Mutating a nanobody against a DUF6898 domain-containing protein

The target is a DUF6898 domain-containing protein from Kordiimonadaceae: MPLPKNIIIEFIPVGNFVKVCAVCEDTGREVSIVGDPKANKADLEALAVRKLNYVMSKEDPQPLPKRGFEV

The starting nanobody, numbered sequentially along the chain, is: QVQLQESGGGLVQAGGSLRLSCAASGSIADIDSLGWYRQAPGKQRELLASITNNGRTNYADSVKDRFTISRDNAKNTVYLQINSLKPEDTAVYYCNSLKFPDSGGVEDYWGQGTQVTVSS

Here is the predicted structure of the unmutated complex.
Amino acid sequence: MPLPKNIIIEFIPVGNFVKVCAVCEDTGREVSIVGDPKANKADLEALAVRKLNYVMSKEDPQPLPKRGFEV
Amino acid sequence: QVQLQESGGGLVQAGGSLRLSCAASGSIADIDSLGWYRQAPGKQRELLASITNNGRTNYADSVKDRFTISRDNAKNTVYLQINSLKPEDTAVYYCNSLKFPDSGGVEDYWGQGTQVTVSS
């Protein structure tokens, strides 16, 4: 299983909120959270990374295919 | 609602070790992610380590060789073992819990913090 050491973080303003997206470059897995635009950016990044780790932890640790085997 | 209480901080000489504990008021098996942060005076709070409900861990690069997060569901406690302590590790250490509801929000809870002071 690839290590998630290349994570891209993007902040997208949405109305009165900010959408914080985290993408694992090695696997292509993407998650997002909705946060307060006045919150500390490092704190928002940590939340997105923690959500990414949580989502990836629920998946079968297999190579990144679009289909294939049971998860 | 989750209440978190940290313990195990204190004054320690450089090179020493501490085990920080975070006791939760409810079952930690239902929490999606547990984590440890620290904040030194005048610095931004930083995430050090996290552990998911099924045991996946992650560490900040600055601490990955010295710190270990673990959990004990029977005691409703998460731990941070902090080894080879340096004066720059002096900070208040915070325990944090997260749930990620299907709605896309984040439910987070914080402890009060425990002080770690590393003397040279």

All structures and binding outcomes here are computed, and none has been checked by experiment.

The first mutant is D108E in CDR3, and predicted affinity is essentially unchanged. The aspartate has no stable contact with the target, and the longer glutamate only grazes target L47. The starting design remains the current lead.

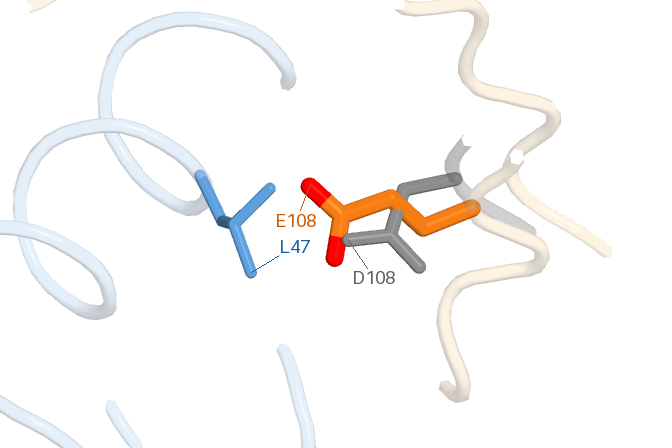
D108E beside target L47, with the old side chain gray, the new one orange and target residues blue. Here and below, any dashes link polar atoms that lie close in one sampled model; the text follows the consensus of the predictions, so the two can differ.

With D32E+G104L, predicted affinity falls sharply. In the current lead, CDR1 residue D32 lies against target Y54 and hydrogen-bonds to it, while G104 in CDR3 skims target S32, I33, V34 and K51. Leucine might crowd that spot, but the mutant cannot be placed reliably, and either mutation could be responsible.

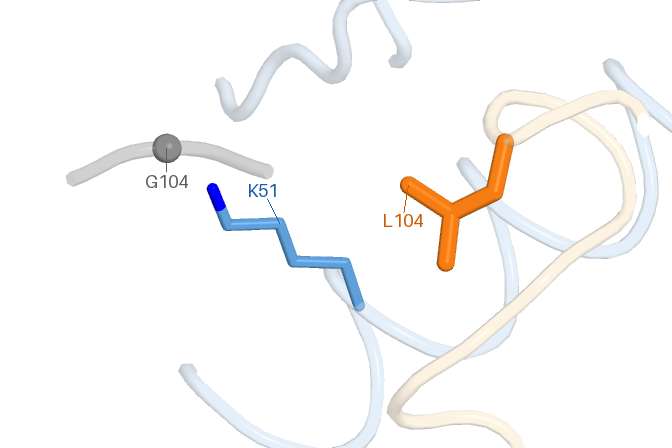
G104L near target K51, with the mutant overlaid on the earlier design's pose.

N54S in CDR2 is computed to be neutral. The asparagine hydrogen-bonds to the backbone of target S57, whereas serine just brushes that residue. The bond seems dispensable, but with nothing gained the current lead stays.

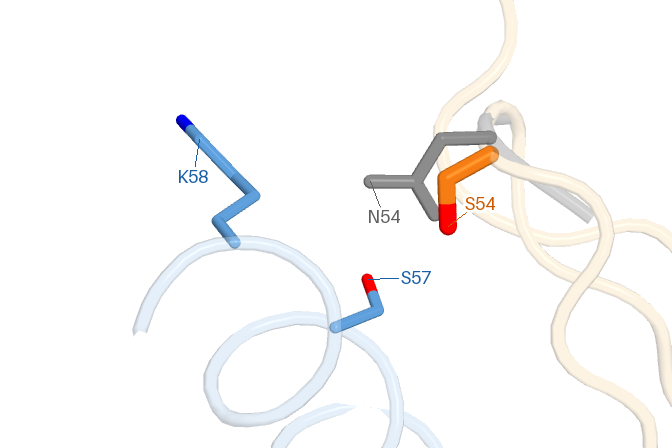
N54S with target S57 and K58.

S33V in CDR1 is computed to be strongly unfavorable. The serine hydrogen-bonds to target R50 through both its backbone and its side chain. Valine removes the hydroxyl and adds branched bulk, which probably explains why no convincing binding mode is found.

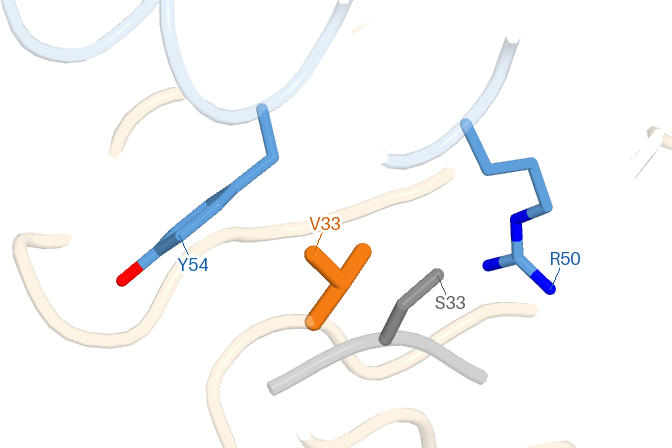
S33V with target R50 and Y54.

For L34F+F100W, predicted affinity drops steeply. Binder L34 in CDR1 hardly reaches target R50, while F100 in CDR3 rests against R50, K51 and Y54 on the target helix. Both replacements are larger and may not fit, though without a trustworthy model of the complex I cannot single out either.

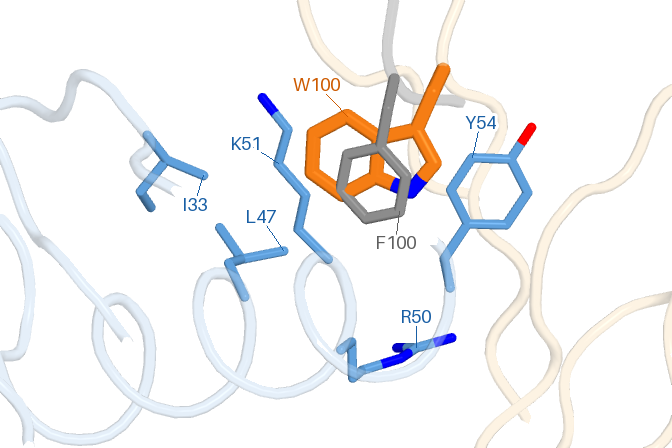
F100W among target I33, L47, R50, K51 and Y54.

The CDR3 pair S97D+V106F is also computed to be very unfavorable. Binder S97 only grazes target R50, and V106 sits against I33 on a target strand. An acid near arginine sounds attractive, as does more hydrophobic surface near isoleucine, yet together they leave the binder's position uncertain.

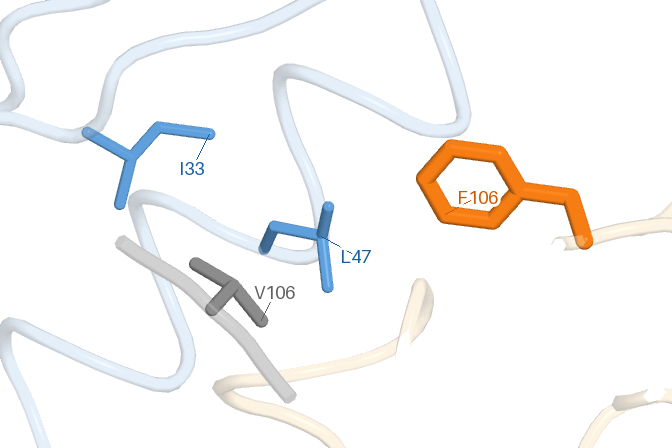
V106F near target I33 and L47, with the mutant overlaid on the earlier design's pose.

With N58D+G105F, predicted affinity rises. In CDR2, N58 only skims target V49 and N53, whereas aspartate hydrogen-bonds to N53. In CDR3, G105 has no lasting contact, whereas phenylalanine settles against the hydrophobic strand residues F17 and V34 of the target. Both new interactions plausibly help, and this mutant becomes the current lead.

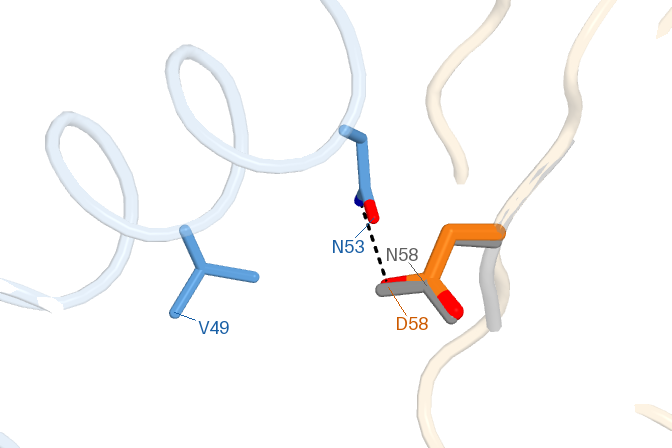
N58D with target V49 and N53.

R56V+L98F makes predicted affinity fall a long way. In CDR2, R56 hydrogen-bonds to target N53 and lies along N53 and S57; valine touches target L3 and S57 but loses N53. In CDR3, F98 meets target L47 and R50 just as leucine does. Elsewhere, binder V106 gains a backbone hydrogen bond to target V34 and contact with L47, while binder D32 loses its hold on target Y54. That suggests the binder shifts at the expense of its helix contacts.

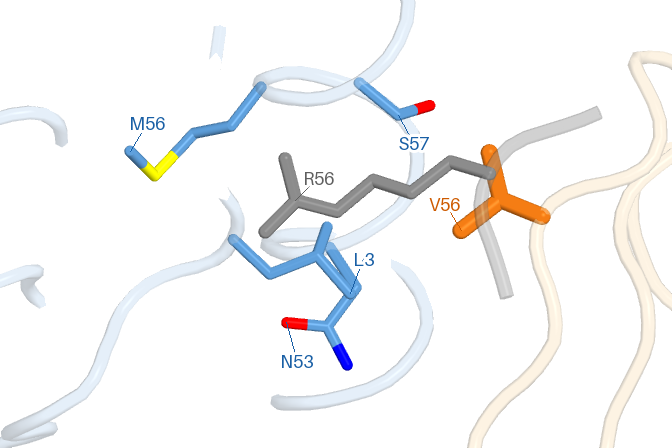
R56V with target L3, N53, M56 and S57.

L98P+F105I, both in CDR3, is computed to be highly unfavorable. The current lead uses L98 to cover target L47 and R50, and F105 to cover target F17 and V34. Proline constrains the backbone and isoleucine has less reach than the ring, so both patches may suffer, but the mutant yields no dependable pose to inspect.

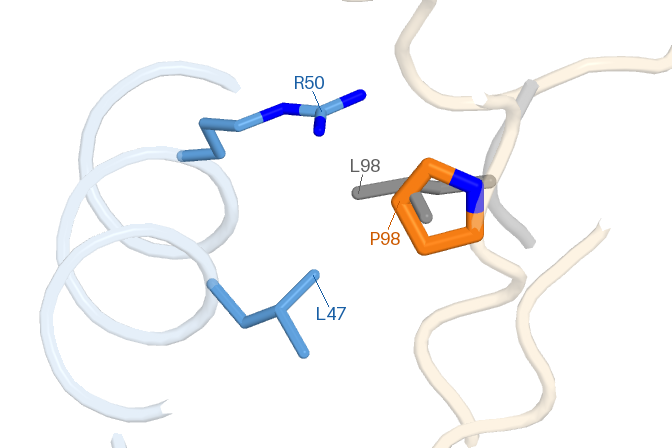
L98P with target L47 and R50.

Predicted affinity rises with N53S+N54G in CDR2. Binder position 53 brushes target Y54 before and after, and G54 gives up the asparagine's packing and hydrogen bond with target S57. The contacts do not explain the gain, though glycine may let the loop turn more easily. Both mutations go into the current lead.

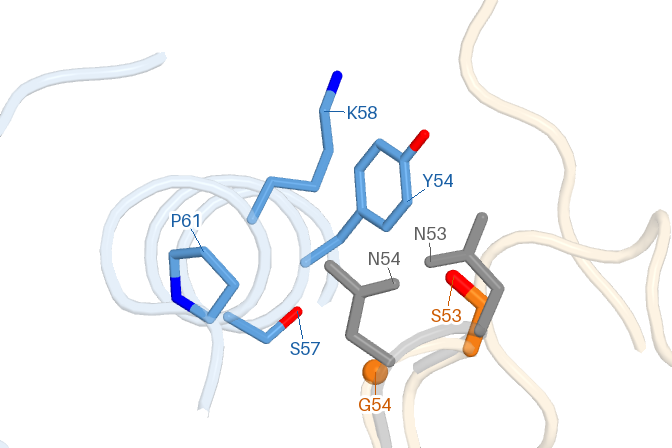
N53S+N54G with target Y54, S57, K58 and P61.

D32E on its own leaves predicted affinity about level, so the current lead keeps aspartate. Glutamate preserves both the hydrogen bond and the packing with target Y54. This points to G104L as the likelier problem in the earlier pair, although the background has since changed.

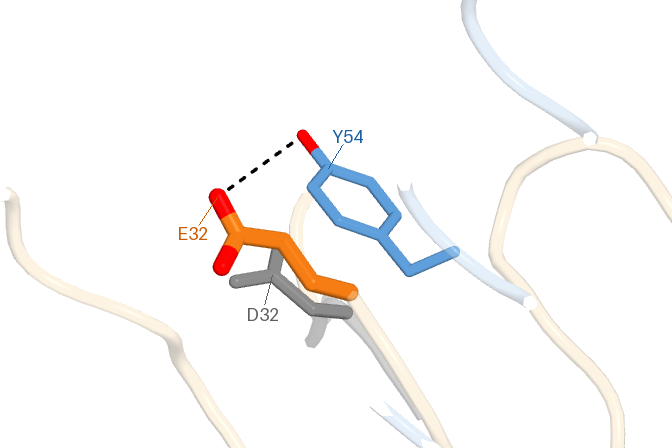
D32E with target Y54.

With S53D+R56K in CDR2, predicted affinity falls. Aspartate, like serine, only grazes target Y54. Binder R56 hydrogen-bonds to target N53 and stretches across N53, M56 and S57, while lysine retains only S57. Binder T52 also loses its hydrogen bond to target S57. Positive charge alone seems a poor substitute for arginine's guanidinium group, although S53D may contribute.

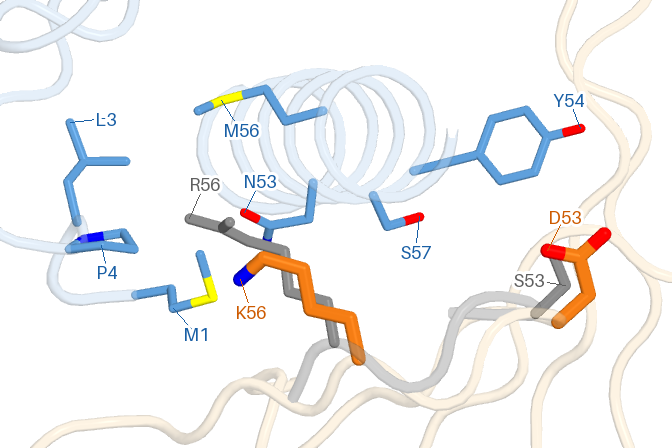
S53D+R56K near target N53, Y54, M56 and S57.

D102R in CDR3 makes no real difference to predicted affinity and is not kept. Neither side chain engages the target consistently, which is presumably why even a charge reversal goes unnoticed.

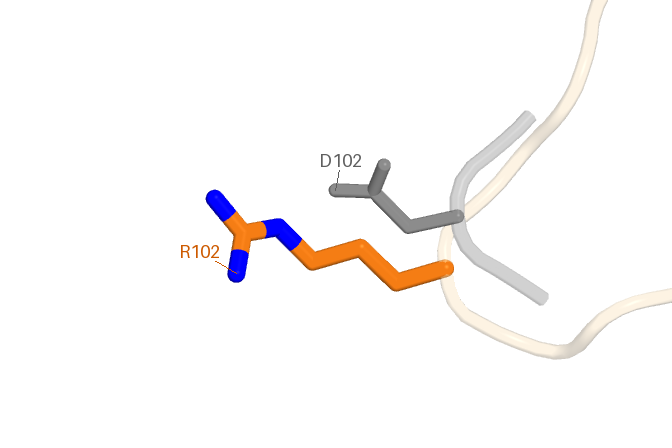
D102R, with no target residue close enough to be drawn.

S33R+F100W is computed to be severely unfavorable. Binder S33 normally hydrogen-bonds to target R50, and arginine would bring bulk and like charge to that spot. Tryptophan again replaces the ring lying against target R50, K51 and Y54. No reliable complex emerges, and since F100W has appeared only in pairs, its own effect is unresolved.

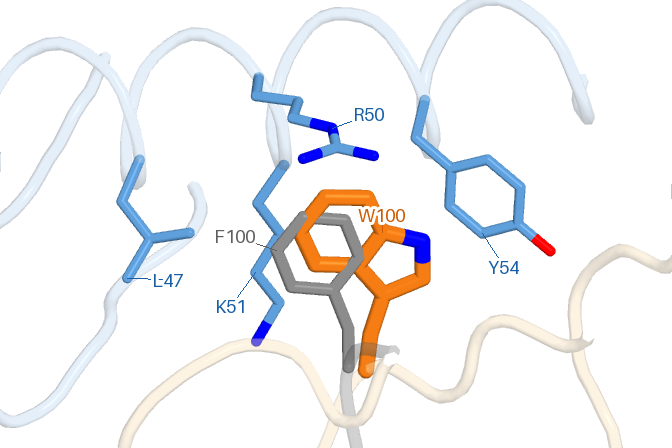
F100W with target L47, R50, K51 and Y54.

Predicted affinity falls with F100Y+F105L in CDR3. Tyrosine keeps the packing with target R50, K51 and Y54 and adds hydrogen bonds to the backbone of target L47 and K51. Leucine, however, loses the phenylalanine's contact with target F17 and V34, and binder G104 loses its backbone hydrogen bond to V34. Release of the target strand looks the likelier cause.

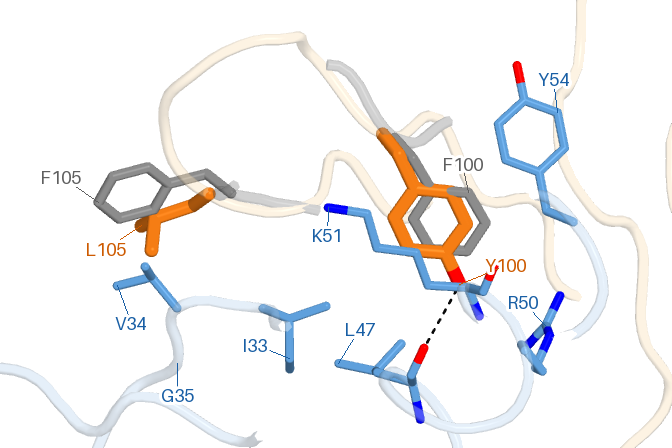
F100Y+F105L with target V34, L47, R50, K51 and Y54.

P101L in CDR3 is computed to be favorable and joins the current lead. Proline has no persistent target contact, and leucine only brushes target K51. That hardly accounts for the gain; perhaps removing proline lets the loop seat its neighbors better.

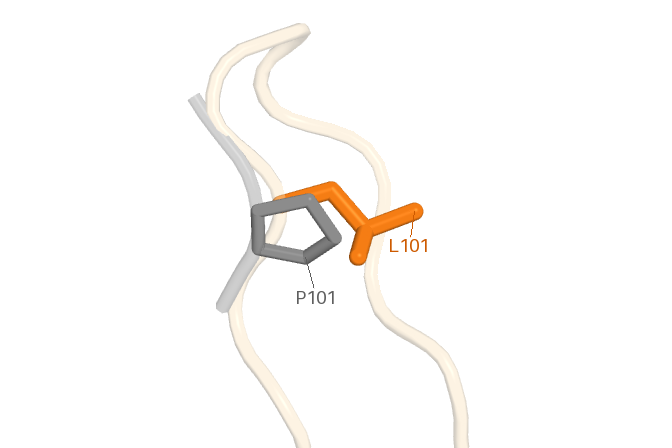
P101L, with no target residue close enough to be drawn.

D32W+L98Q brings a large fall in predicted affinity. Tryptophan replaces the small CDR1 acid that hydrogen-bonds to target Y54, and glutamine puts a polar group where CDR3 leucine covers target L47 and R50. Either could be disruptive, and the mutant finds no well-defined position on the target.

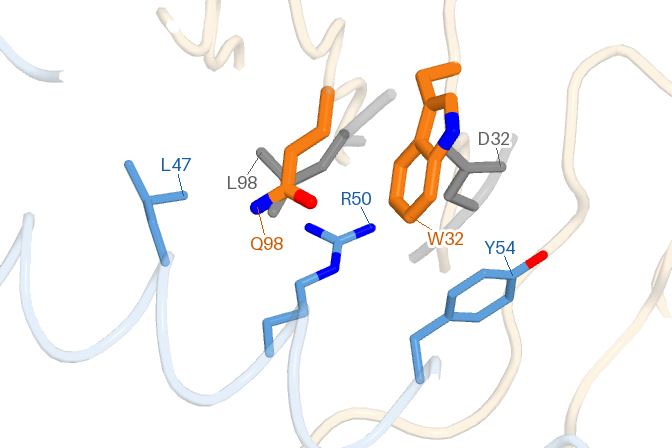
D32W+L98Q with target L47, R50 and Y54.

S53I+F100D is computed to be unfavorable. In CDR2, isoleucine turns a glancing contact with target Y54 into packing against Y54 and G68. In CDR3, D100 forms a salt bridge with target K51 and still touches Y54, but loses the ring's contact with R50. Binder Y37, D58 and N96 add contacts with target A46, N53 and R50, respectively. I suspect these gains fail to repay the loss of the aromatic ring, though the two mutations are not separated.

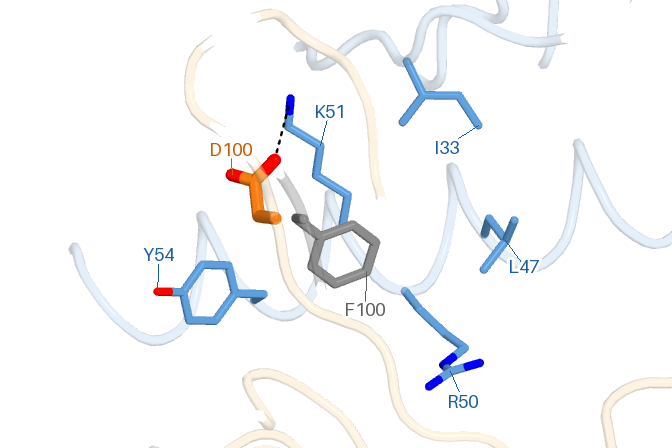
F100D among target I33, L47, R50, K51 and Y54.

The best design overall carries N53S+N54G+N58D+P101L+G105F, with a confidently modelled interface and predicted affinity far above the start: QVQLQESGGGLVQAGGSLRLSCAASGSIADIDSLGWYRQAPGKQRELLASITSGGRTDYADSVKDRFTISRDNAKNTVYLQINSLKPEDTAVYYCNSLKFLDSGFVEDYWGQGTQVTVSS

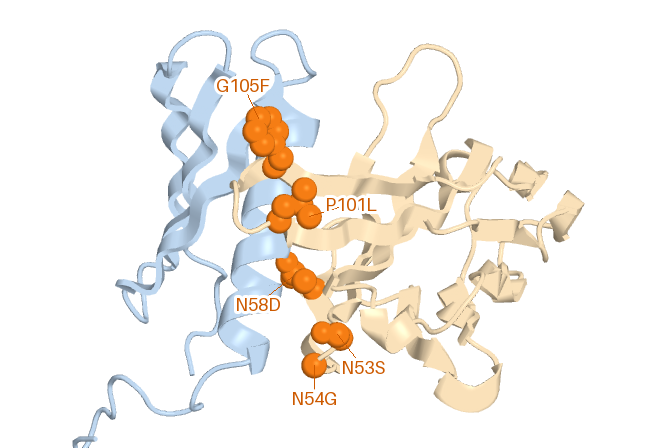
The whole final complex, with the target pale blue, the binder pale orange and side chains that differ from the start as orange spheres.

The predictions favor a binder built around target R50. Binder S33, Y37 and N96 hydrogen-bond to it, while binder L47, S50, L98 and F100 pack around it. Keep a small hydroxyl side chain at 33, leucine at 98 and an aromatic ring at 100, bearing in mind that 98 and 100 were only changed in pairs.

Along the same helix, the models favor an acid of either length at binder 32 for target Y54, threonine at 52 for target S57, and arginine at 56 with aspartate at 58 for target N53. In the final design D58 also forms a salt bridge with target K5, and framework residues Q44 and R45 engage target N40 and D43.

On the target's strands, the preferred arrangement is binder G104 for a backbone hydrogen bond to V34, phenylalanine at 105 for F17 and V34, and valine at 106 for I33. Serine and glycine at binder 53 and 54, and leucine at 101, are favored for reasons the contacts leave unclear, while 102 and 108 tolerate the substitutions tried. The predictions argue against replacing S33 with larger residues and, less directly, against adding bulk at 104, shortening R56 or trading F105 for an aliphatic side chain.